The target, a bacterial YdhG-like domain-containing protein: MSRAPEIDEYHRNLTPEDREICDLLVTEIEQGLPEAAGKVWHAHPVWFLDGNPIVGYHRLKDAVRLMFWSGQSFAGAGLTASGTFQAAEARYLDAAEVDTTALAGWLAESRLIQWDYEHIRTNRGLVKRTDF

The starting minibinder, 82 residues long: SQEEEDEELFELLMEKIKKYLKPEIYDFIYNYLKKEGKKAFVSDPSFVDEVLKFLKEKGLDEDDFDEHLATVTFLHFFFKNQ

Computed backbone of the complex, before any changes:
């Protein structure tokens, strides 16, 4: 599936510096997760595998934040825990800070480790997905 | 009952996120969700739009909420999915 137009629109509304970061992120995400469905979700570009959120990014005041919904379970270094759930993040001030080798590794891990946000109600909390 | 278990789960989830939110933001979110339930998520951005509107009205830092997308995700699926 080609990229959703709202993601391109998100990028057009960024400063040139932030756009360079996000252009690099979207390129790597689409390479690492070619079957994922991407859209703007709760004002963020987010990619889903089978309805479960995997990775997304957003421009905060001070940085572009990349987040993996299951990133606290990854073996690869470089992500910082983001809250109580399983998410972890990296923050970038410019495109030179994006380590594309690390990012490719995290994307590969995200295909192996998913916490099941989609079914938190039936699962009565956040548990690892087993049906992928 | 399933309804009682869902309400207990909601309260547990809200207690977990409480320590990551400034009290004014938490109180708004808690009361808004108690009032609106799944209507808070009538569209993909609707919940976030209302929280950001509240922050702007109060002169609070929007990053105090934008950083909590995993929490928004949890609440989204809690209210929109069975």
């Amino acid at each position: 599936m080609s990229r959703a137009p709202e993601i391109d629109e998100y990028h057009r509304n960024l400063t040139p510096e932030d756009r360079e970061i996000c252009d690099l992120l979207v390129t790597e995400i689409e390479q690492g997760l070619p079957e994922a469905a991407g859209k703007v979700w709760h004002a963020h570009p987010v990619w889903f595998l089978d309805g479960n959120p995997i990775v997304g990014y957003h421009r905060l005041k001070d940085a572009v934040r990349l987040m993996f919904w299951s990133g606290q379970s990854f073996a690869g270094a470089g992500l910082t825990a983001s809250g109580t759930f399983q998410a972890a993040e990296a923050r970038y001030l410019d495109a030179a800070e994006v380590d594309t080798t690390a990012l490719a590794g995290w994307l590969a891990e995200s295909r192996l480790i998913q916490w099941d946000y989609e079914h938190i109600r039936t699962n009565r909390g956040l548990v690892k997905r087993t049906d992928f | 009952s399933q309804e009682e278990e869902d309400e207990e789960l909601f309260e547990l989830l809200m207690e977990k996120i409480k320590k990551y939110l400034k009290p004014e933001i938490y109180d708004f979110i808690y009361n808004y969700l108690k009032k609106e339930g799944k209507k808070a998520f009538v569209s993909d951005p609707s919940f976030v739009d209302e929280v950001l509107k509240f922050l702007k009205e109060k002169g609070l830092d929007e990053d105090d909420f934008d950083e909590h997308l995993a929490t928004v995700t949890f609440l989204h699926f809690f209210f929109k999915n069975q």

The binder's fifth helix lies across a largely aromatic surface formed by target W41, H42, W69, F85 and Y117, bordered by the target's basic K61, R65, R91 and R121. Its first helix meets target T84, F85, R121 and R124. All structures and binding outcomes here are computed, not measured.

Each variant mutates the working design, the best binder so far.

## V72N + T73E

Q: Does V72N + T73E affect binding?

A: It seems to: predicted binding weakens greatly. Binder V72 rests against target H42, while binder T73 sits among target W41, W69 and Y117, hydrogen-bonding to W69. The variant cannot be placed reliably. Burying a charge may be costly, but neither mutation is tested alone.

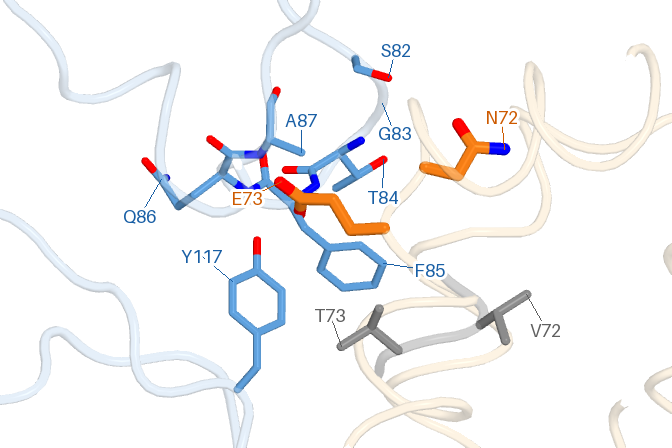
V72N + T73E overlaid on the earlier pose near target F85 and Y117, with old side chains gray, new ones orange and target residues blue. In every panel, a dashed line is a polar contact in that particular model; only those that persist from model to model count as bonds in the text.

## F74L + F78N

Q: Would F74L + F78N be preferred over the working design?

A: No, the working design is predicted to bind far better. Binder F74 contacts target F85 and I120, and binder F78 lies against target R121. With both rings replaced, no dependable binding mode emerges, and either mutation could be responsible.

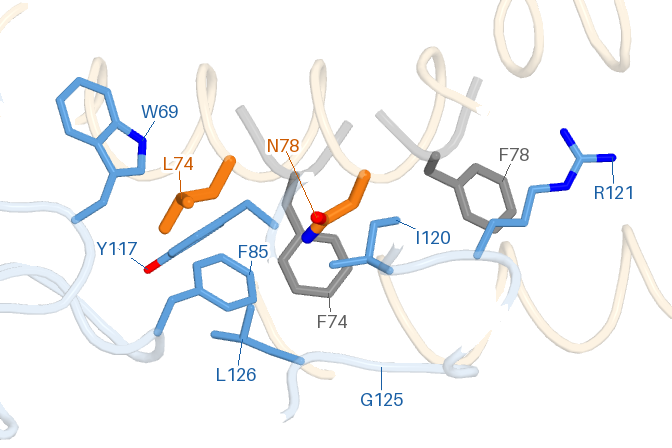
F74L + F78N on the earlier pose, with target F85, I120 and R121.

## F74H

Q: Should F74H be avoided?

A: Yes, modelled binding drops sharply, and the binder's placement becomes uncertain. Histidine keeps a ring, but its polarity probably suits the target's greasy F85 and I120 poorly.

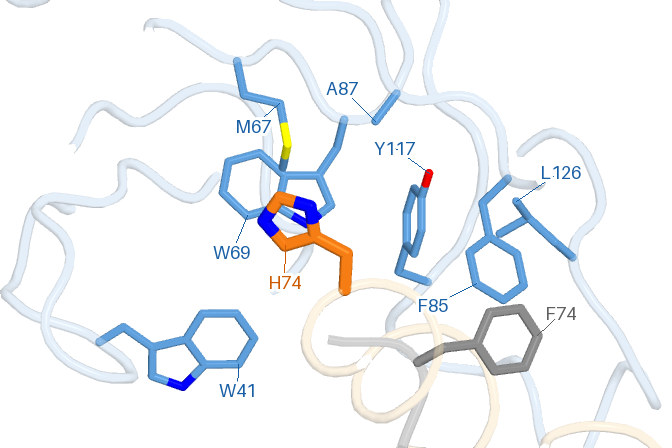
F74H on the earlier pose, with target W69, F85 and Y117.

## F74E + Q82F

Q: Does F74E + Q82F change binding?

A: Apparently: predicted binding is far weaker, with no convincing complex. Binder Q82 only grazes target R121, so a charge beside target F85 and I120 is the likelier cause, though this pair cannot prove it.

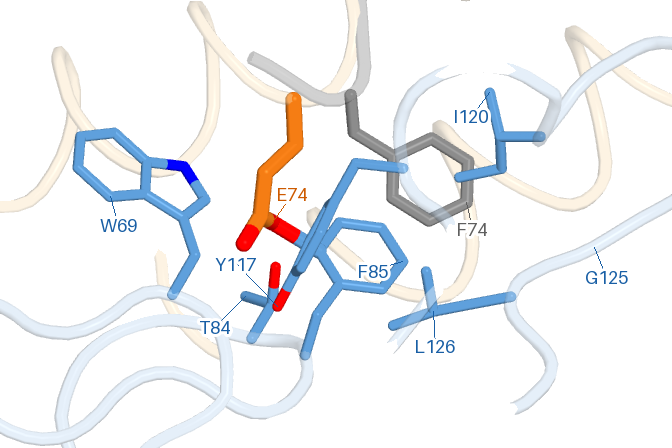
F74E with target F85, Y117 and I120.

## F77D + F78I

Q: Would F77D + F78I be the better choice?

A: No, expected binding is much poorer, and no reliable arrangement appears. Binder F77 nestles among target W41, P53, Y117 and E118. Aspartate would remove that packing and approach a like charge, although losing binder F78 may also matter.

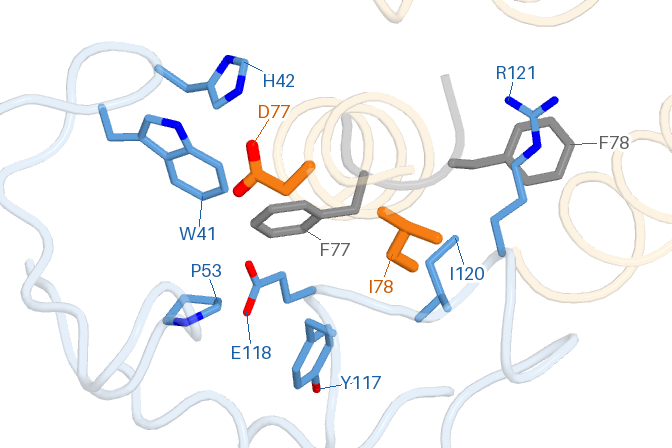
F77D + F78I on the earlier pose, with target W41, Y117 and R121.

## D66L + A70E

Q: Should we avoid D66L + A70E?

A: No, it boosts predicted binding. Binder A70 hardly reaches the target, whereas E70 forms a salt bridge with target R65 and leans on target M67. Binder L66 only brushes target H58 and R65, which the aspartate contacts more closely. The new charge pair plausibly helps, but its effect is not isolated. Both mutations enter the working design.

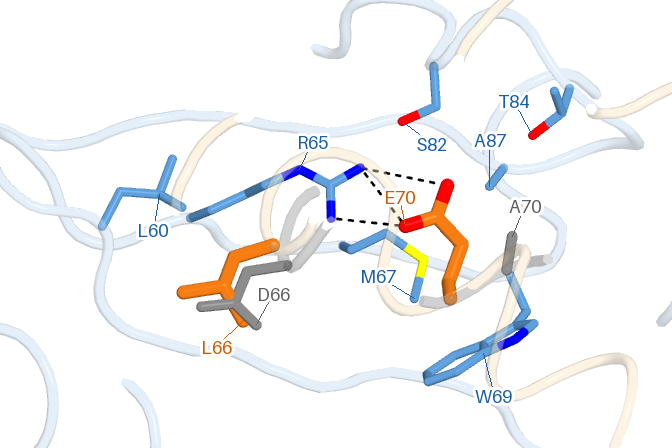
D66L + A70E with target L60, R65 and M67.

## E70R

Q: Does E70R affect binding?

A: It seems to: computed binding weakens. Arginine keeps contact with target M67 and hydrogen-bonds to the backbone of target S82, but the salt bridge to target R65 gives way to neighbouring positive charges. Repulsion probably outweighs the new bond.

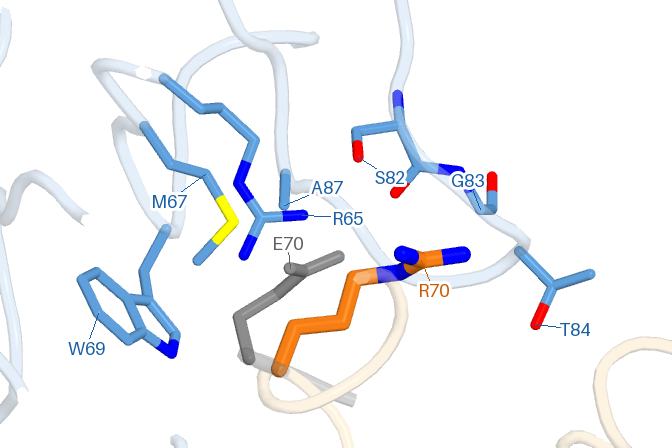
E70R with target R65, M67 and S82.

## D63F + F77R

Q: Would D63F + F77R be preferred?

A: No, the working design is expected to bind far better, and the variant finds no trustworthy placement. It replaces both binder D63, which hydrogen-bonds to the backbone of target K61, and the ring against target W41 and Y117. A charge at binder position 77 is again suspect, but again comes with another mutation.

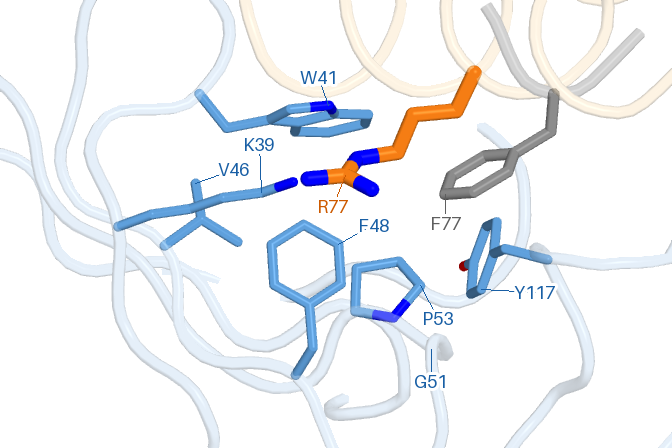
F77R on the earlier pose, with target W41, P53 and Y117.

## F78Y

Q: Should F78Y be avoided?

A: Not necessarily; it is predicted to be neutral. Either residue lies against target R121 and hydrogen-bonds to it through the binder's backbone, so the hydroxyl seems to add little. The working design keeps F78.

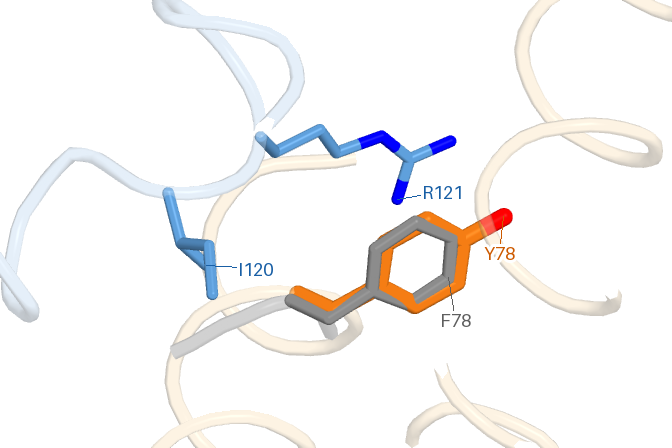
F78Y with target I120 and R121.

## L9W + L66S

Q: Does L9W + L66S alter binding?

A: It appears to: modelled binding falls steeply. Binder W9 keeps the leucine's contact with target R124 and adds target I120, while the backbone of binder S66 bonds to target R65. Elsewhere, binder D44 loses contacts with target W41 and H42. These mixed changes do not readily explain so large a fall.

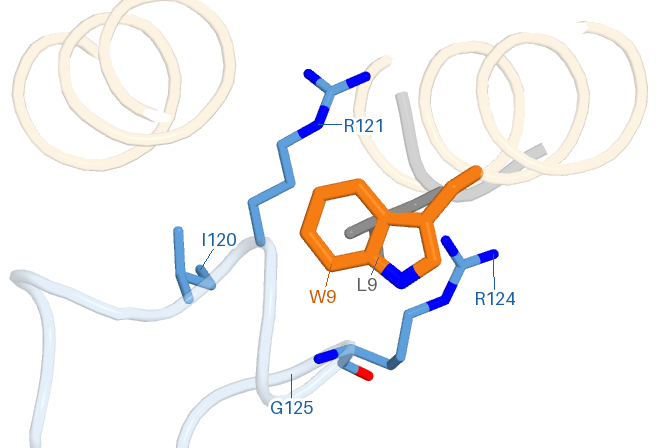
L9W with target I120, R121 and R124.

## F74I

Q: Would F74I be preferred over the working design?

A: Yes, it is predicted to bind better, and it is carried forward. Isoleucine retains target F85 and I120 and adds target Y117. Binder L13 and K16 also settle against target F85, although binder E70 loses its salt bridge in this model. A compact nonpolar side chain may let the first helix approach more closely.

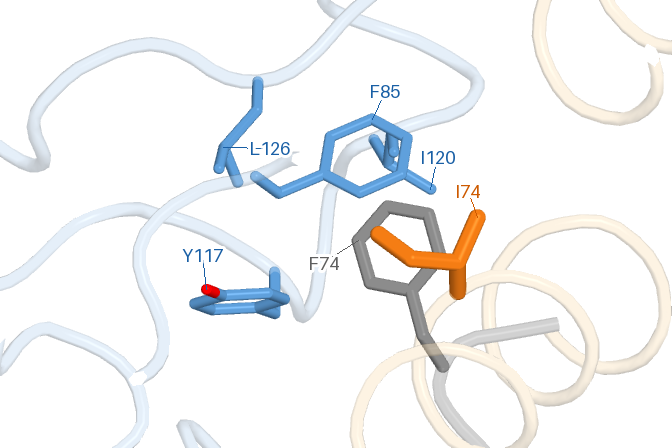
F74I with target F85, Y117 and I120.

## Y20D + I74P

Q: Should Y20D + I74P be avoided?

A: No, computed binding improves, and both mutations join the working design. Binder Y20 simply rests on target T84, whereas D20 hydrogen-bonds to its side chain and backbone and touches target G83. Binder P74 keeps only target F85 from the isoleucine's contacts. The new bonds may compensate for the reduced packing, but the two effects are not separated.

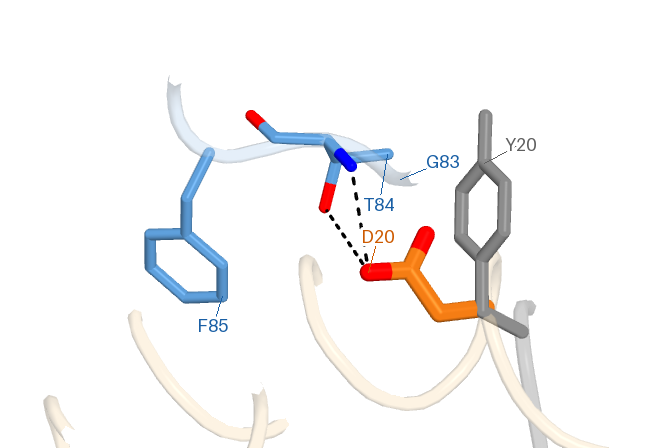
Y20D with target G83, T84 and F85.

## H76S

Q: Does H76S affect binding?

A: It seems to: predicted binding weakens greatly. Binder H76 presses against target W41 and H42 and hydrogen-bonds to the latter. Serine scarcely reaches either, suggesting that this position needs histidine's size, its bonding geometry or both.

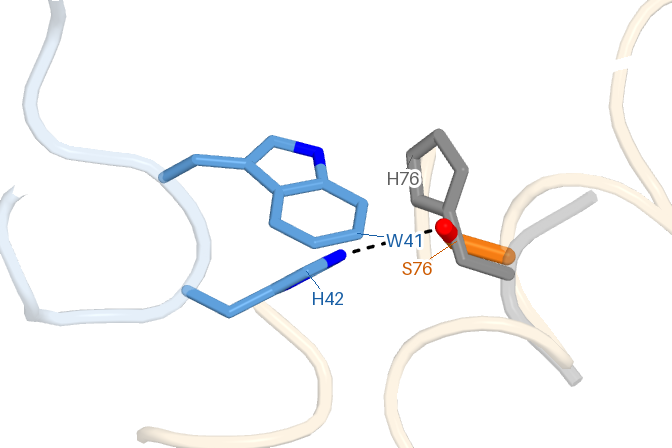
H76S with target W41 and H42.

## E5D + K19Y

Q: Would E5D + K19Y be preferred?

A: No, neither design is predicted to bind better, so the working design stays. Binder D5 gains a backbone hydrogen bond to target R124, while binder Y19 loses the lysine's contact with target T84. These changes may cancel, or both may be minor.

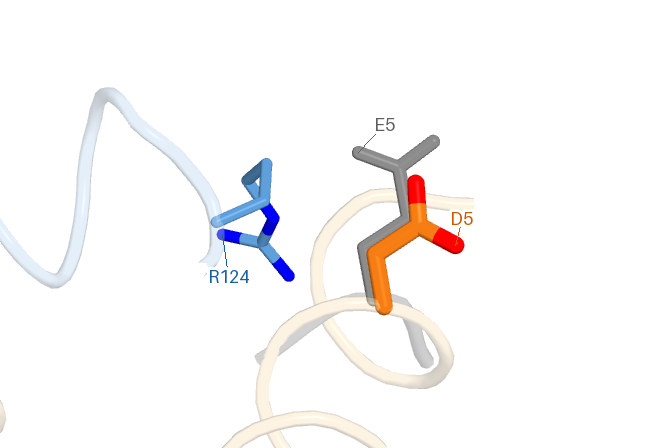
E5D with target R124.

## D63Y

Q: Should we avoid D63Y?

A: Not necessarily; modelled binding is about the same, and the mutation is not kept. Tyrosine still lies against target L60 and K61 but loses the hydrogen bond to the latter's backbone, which therefore looks dispensable when packing remains.

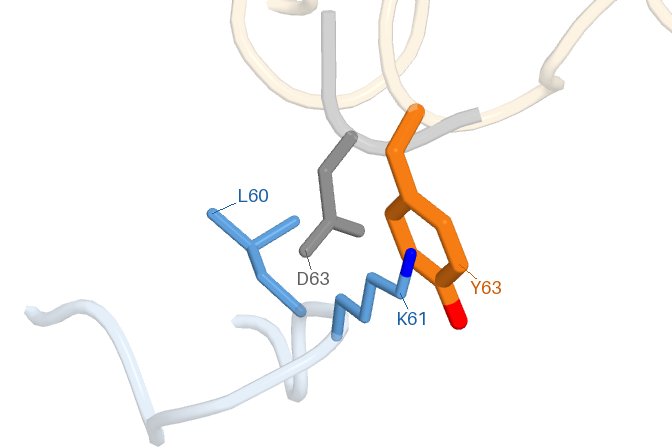
D63Y with target L60 and K61.

## P45T

Q: Does P45T influence binding?

A: It doesn't appear to in the prediction. Threonine loosens this binder loop's packing against target H42 and A43, but binder D44 gains a salt bridge to target K39 and backbone bonding to target H42, perhaps compensating. The working design keeps P45.

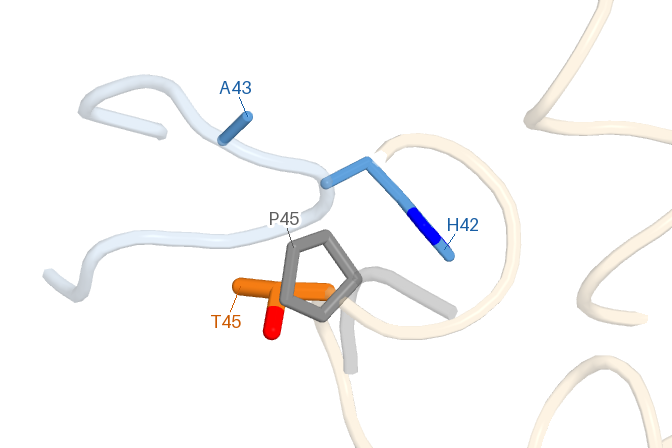
P45T with target H42 and A43.

## T73Q + Q82R

Q: Would T73Q + Q82R be the better choice?

A: No, the working design is predicted to bind better. Binder Q73 gains hydrogen bonds to target H42 and H44 but gives up the threonine's bond to target W69 and contact with target Y117. Binder R82 puts a positive charge beside target R121. Either could account for the loss.

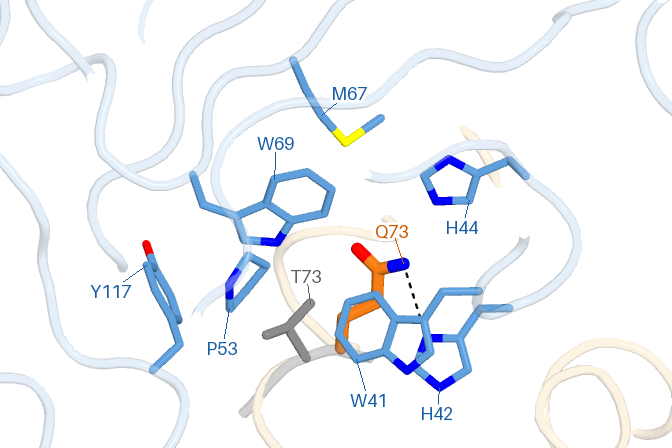
T73Q with target W41, H42, H44 and W69.

## F41Y + D63Q

Q: Should F41Y + D63Q be avoided?

A: Yes, expected binding drops. Binder Y41 loses the phenylalanine's contact with target H42, and binder Q63 holds target K61 but lets go of target L60. Lost packing at either site is a plausible cause.

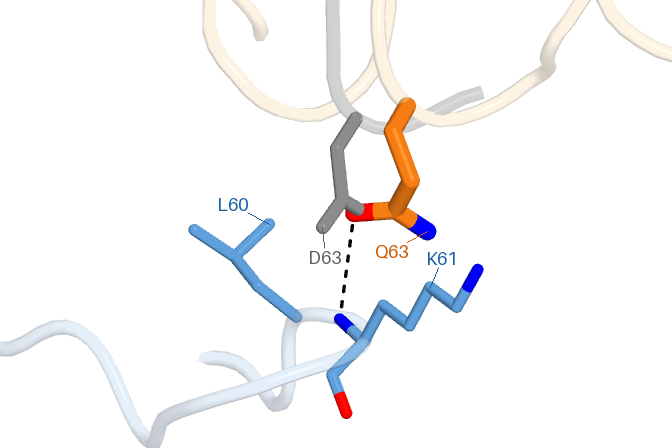
D63Q with target L60 and K61.

## What the target wants

The best design carries Y20D + D66L + A70E + F74P and is predicted to bind far better than the start, with a confidently modelled interface.

Its sequence: SQEEEDEELFELLMEKIKKDLKPEIYDFIYNYLKKEGKKAFVSDPSFVDEVLKFLKEKGLDEDDFLEHLETVTPLHFFFKNQ

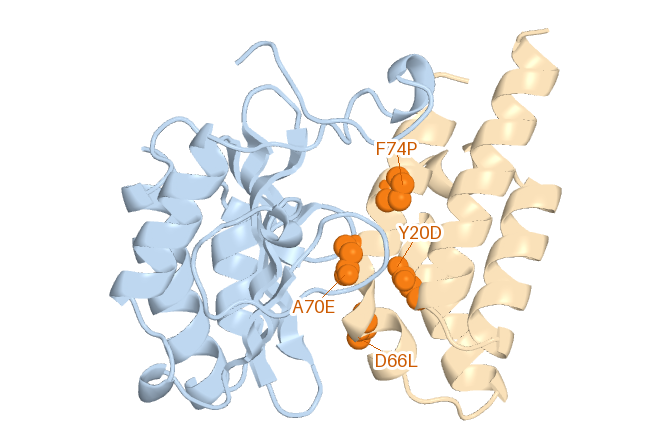
The final complex, with the target pale blue, the binder pale orange and side chains that differ from the start as orange spheres.

The predictions favor an interface carried by the binder's fifth helix: small T73 bonding to target W69, H76 against target W41 and H42, and aromatic F77 beside target Y117. At binder position 74 they favor a compact nonpolar residue against target F85, either isoleucine or, together with D20, proline. Leucine there fares badly, but is tested only with F78N. Binder position 78 accepts phenylalanine or tyrosine.

Around this core, they favor binder E70 near target R65, accompanied by binder L66, and binder D20 bonding to target T84. Binder positions 5, 19, 45 and 63 tolerate some change. The predictions argue against polar residues at binder position 74, serine at 76 and a positive charge at 70. Less certainly, since the evidence comes from paired mutations, they also discourage charges at 73 and 77.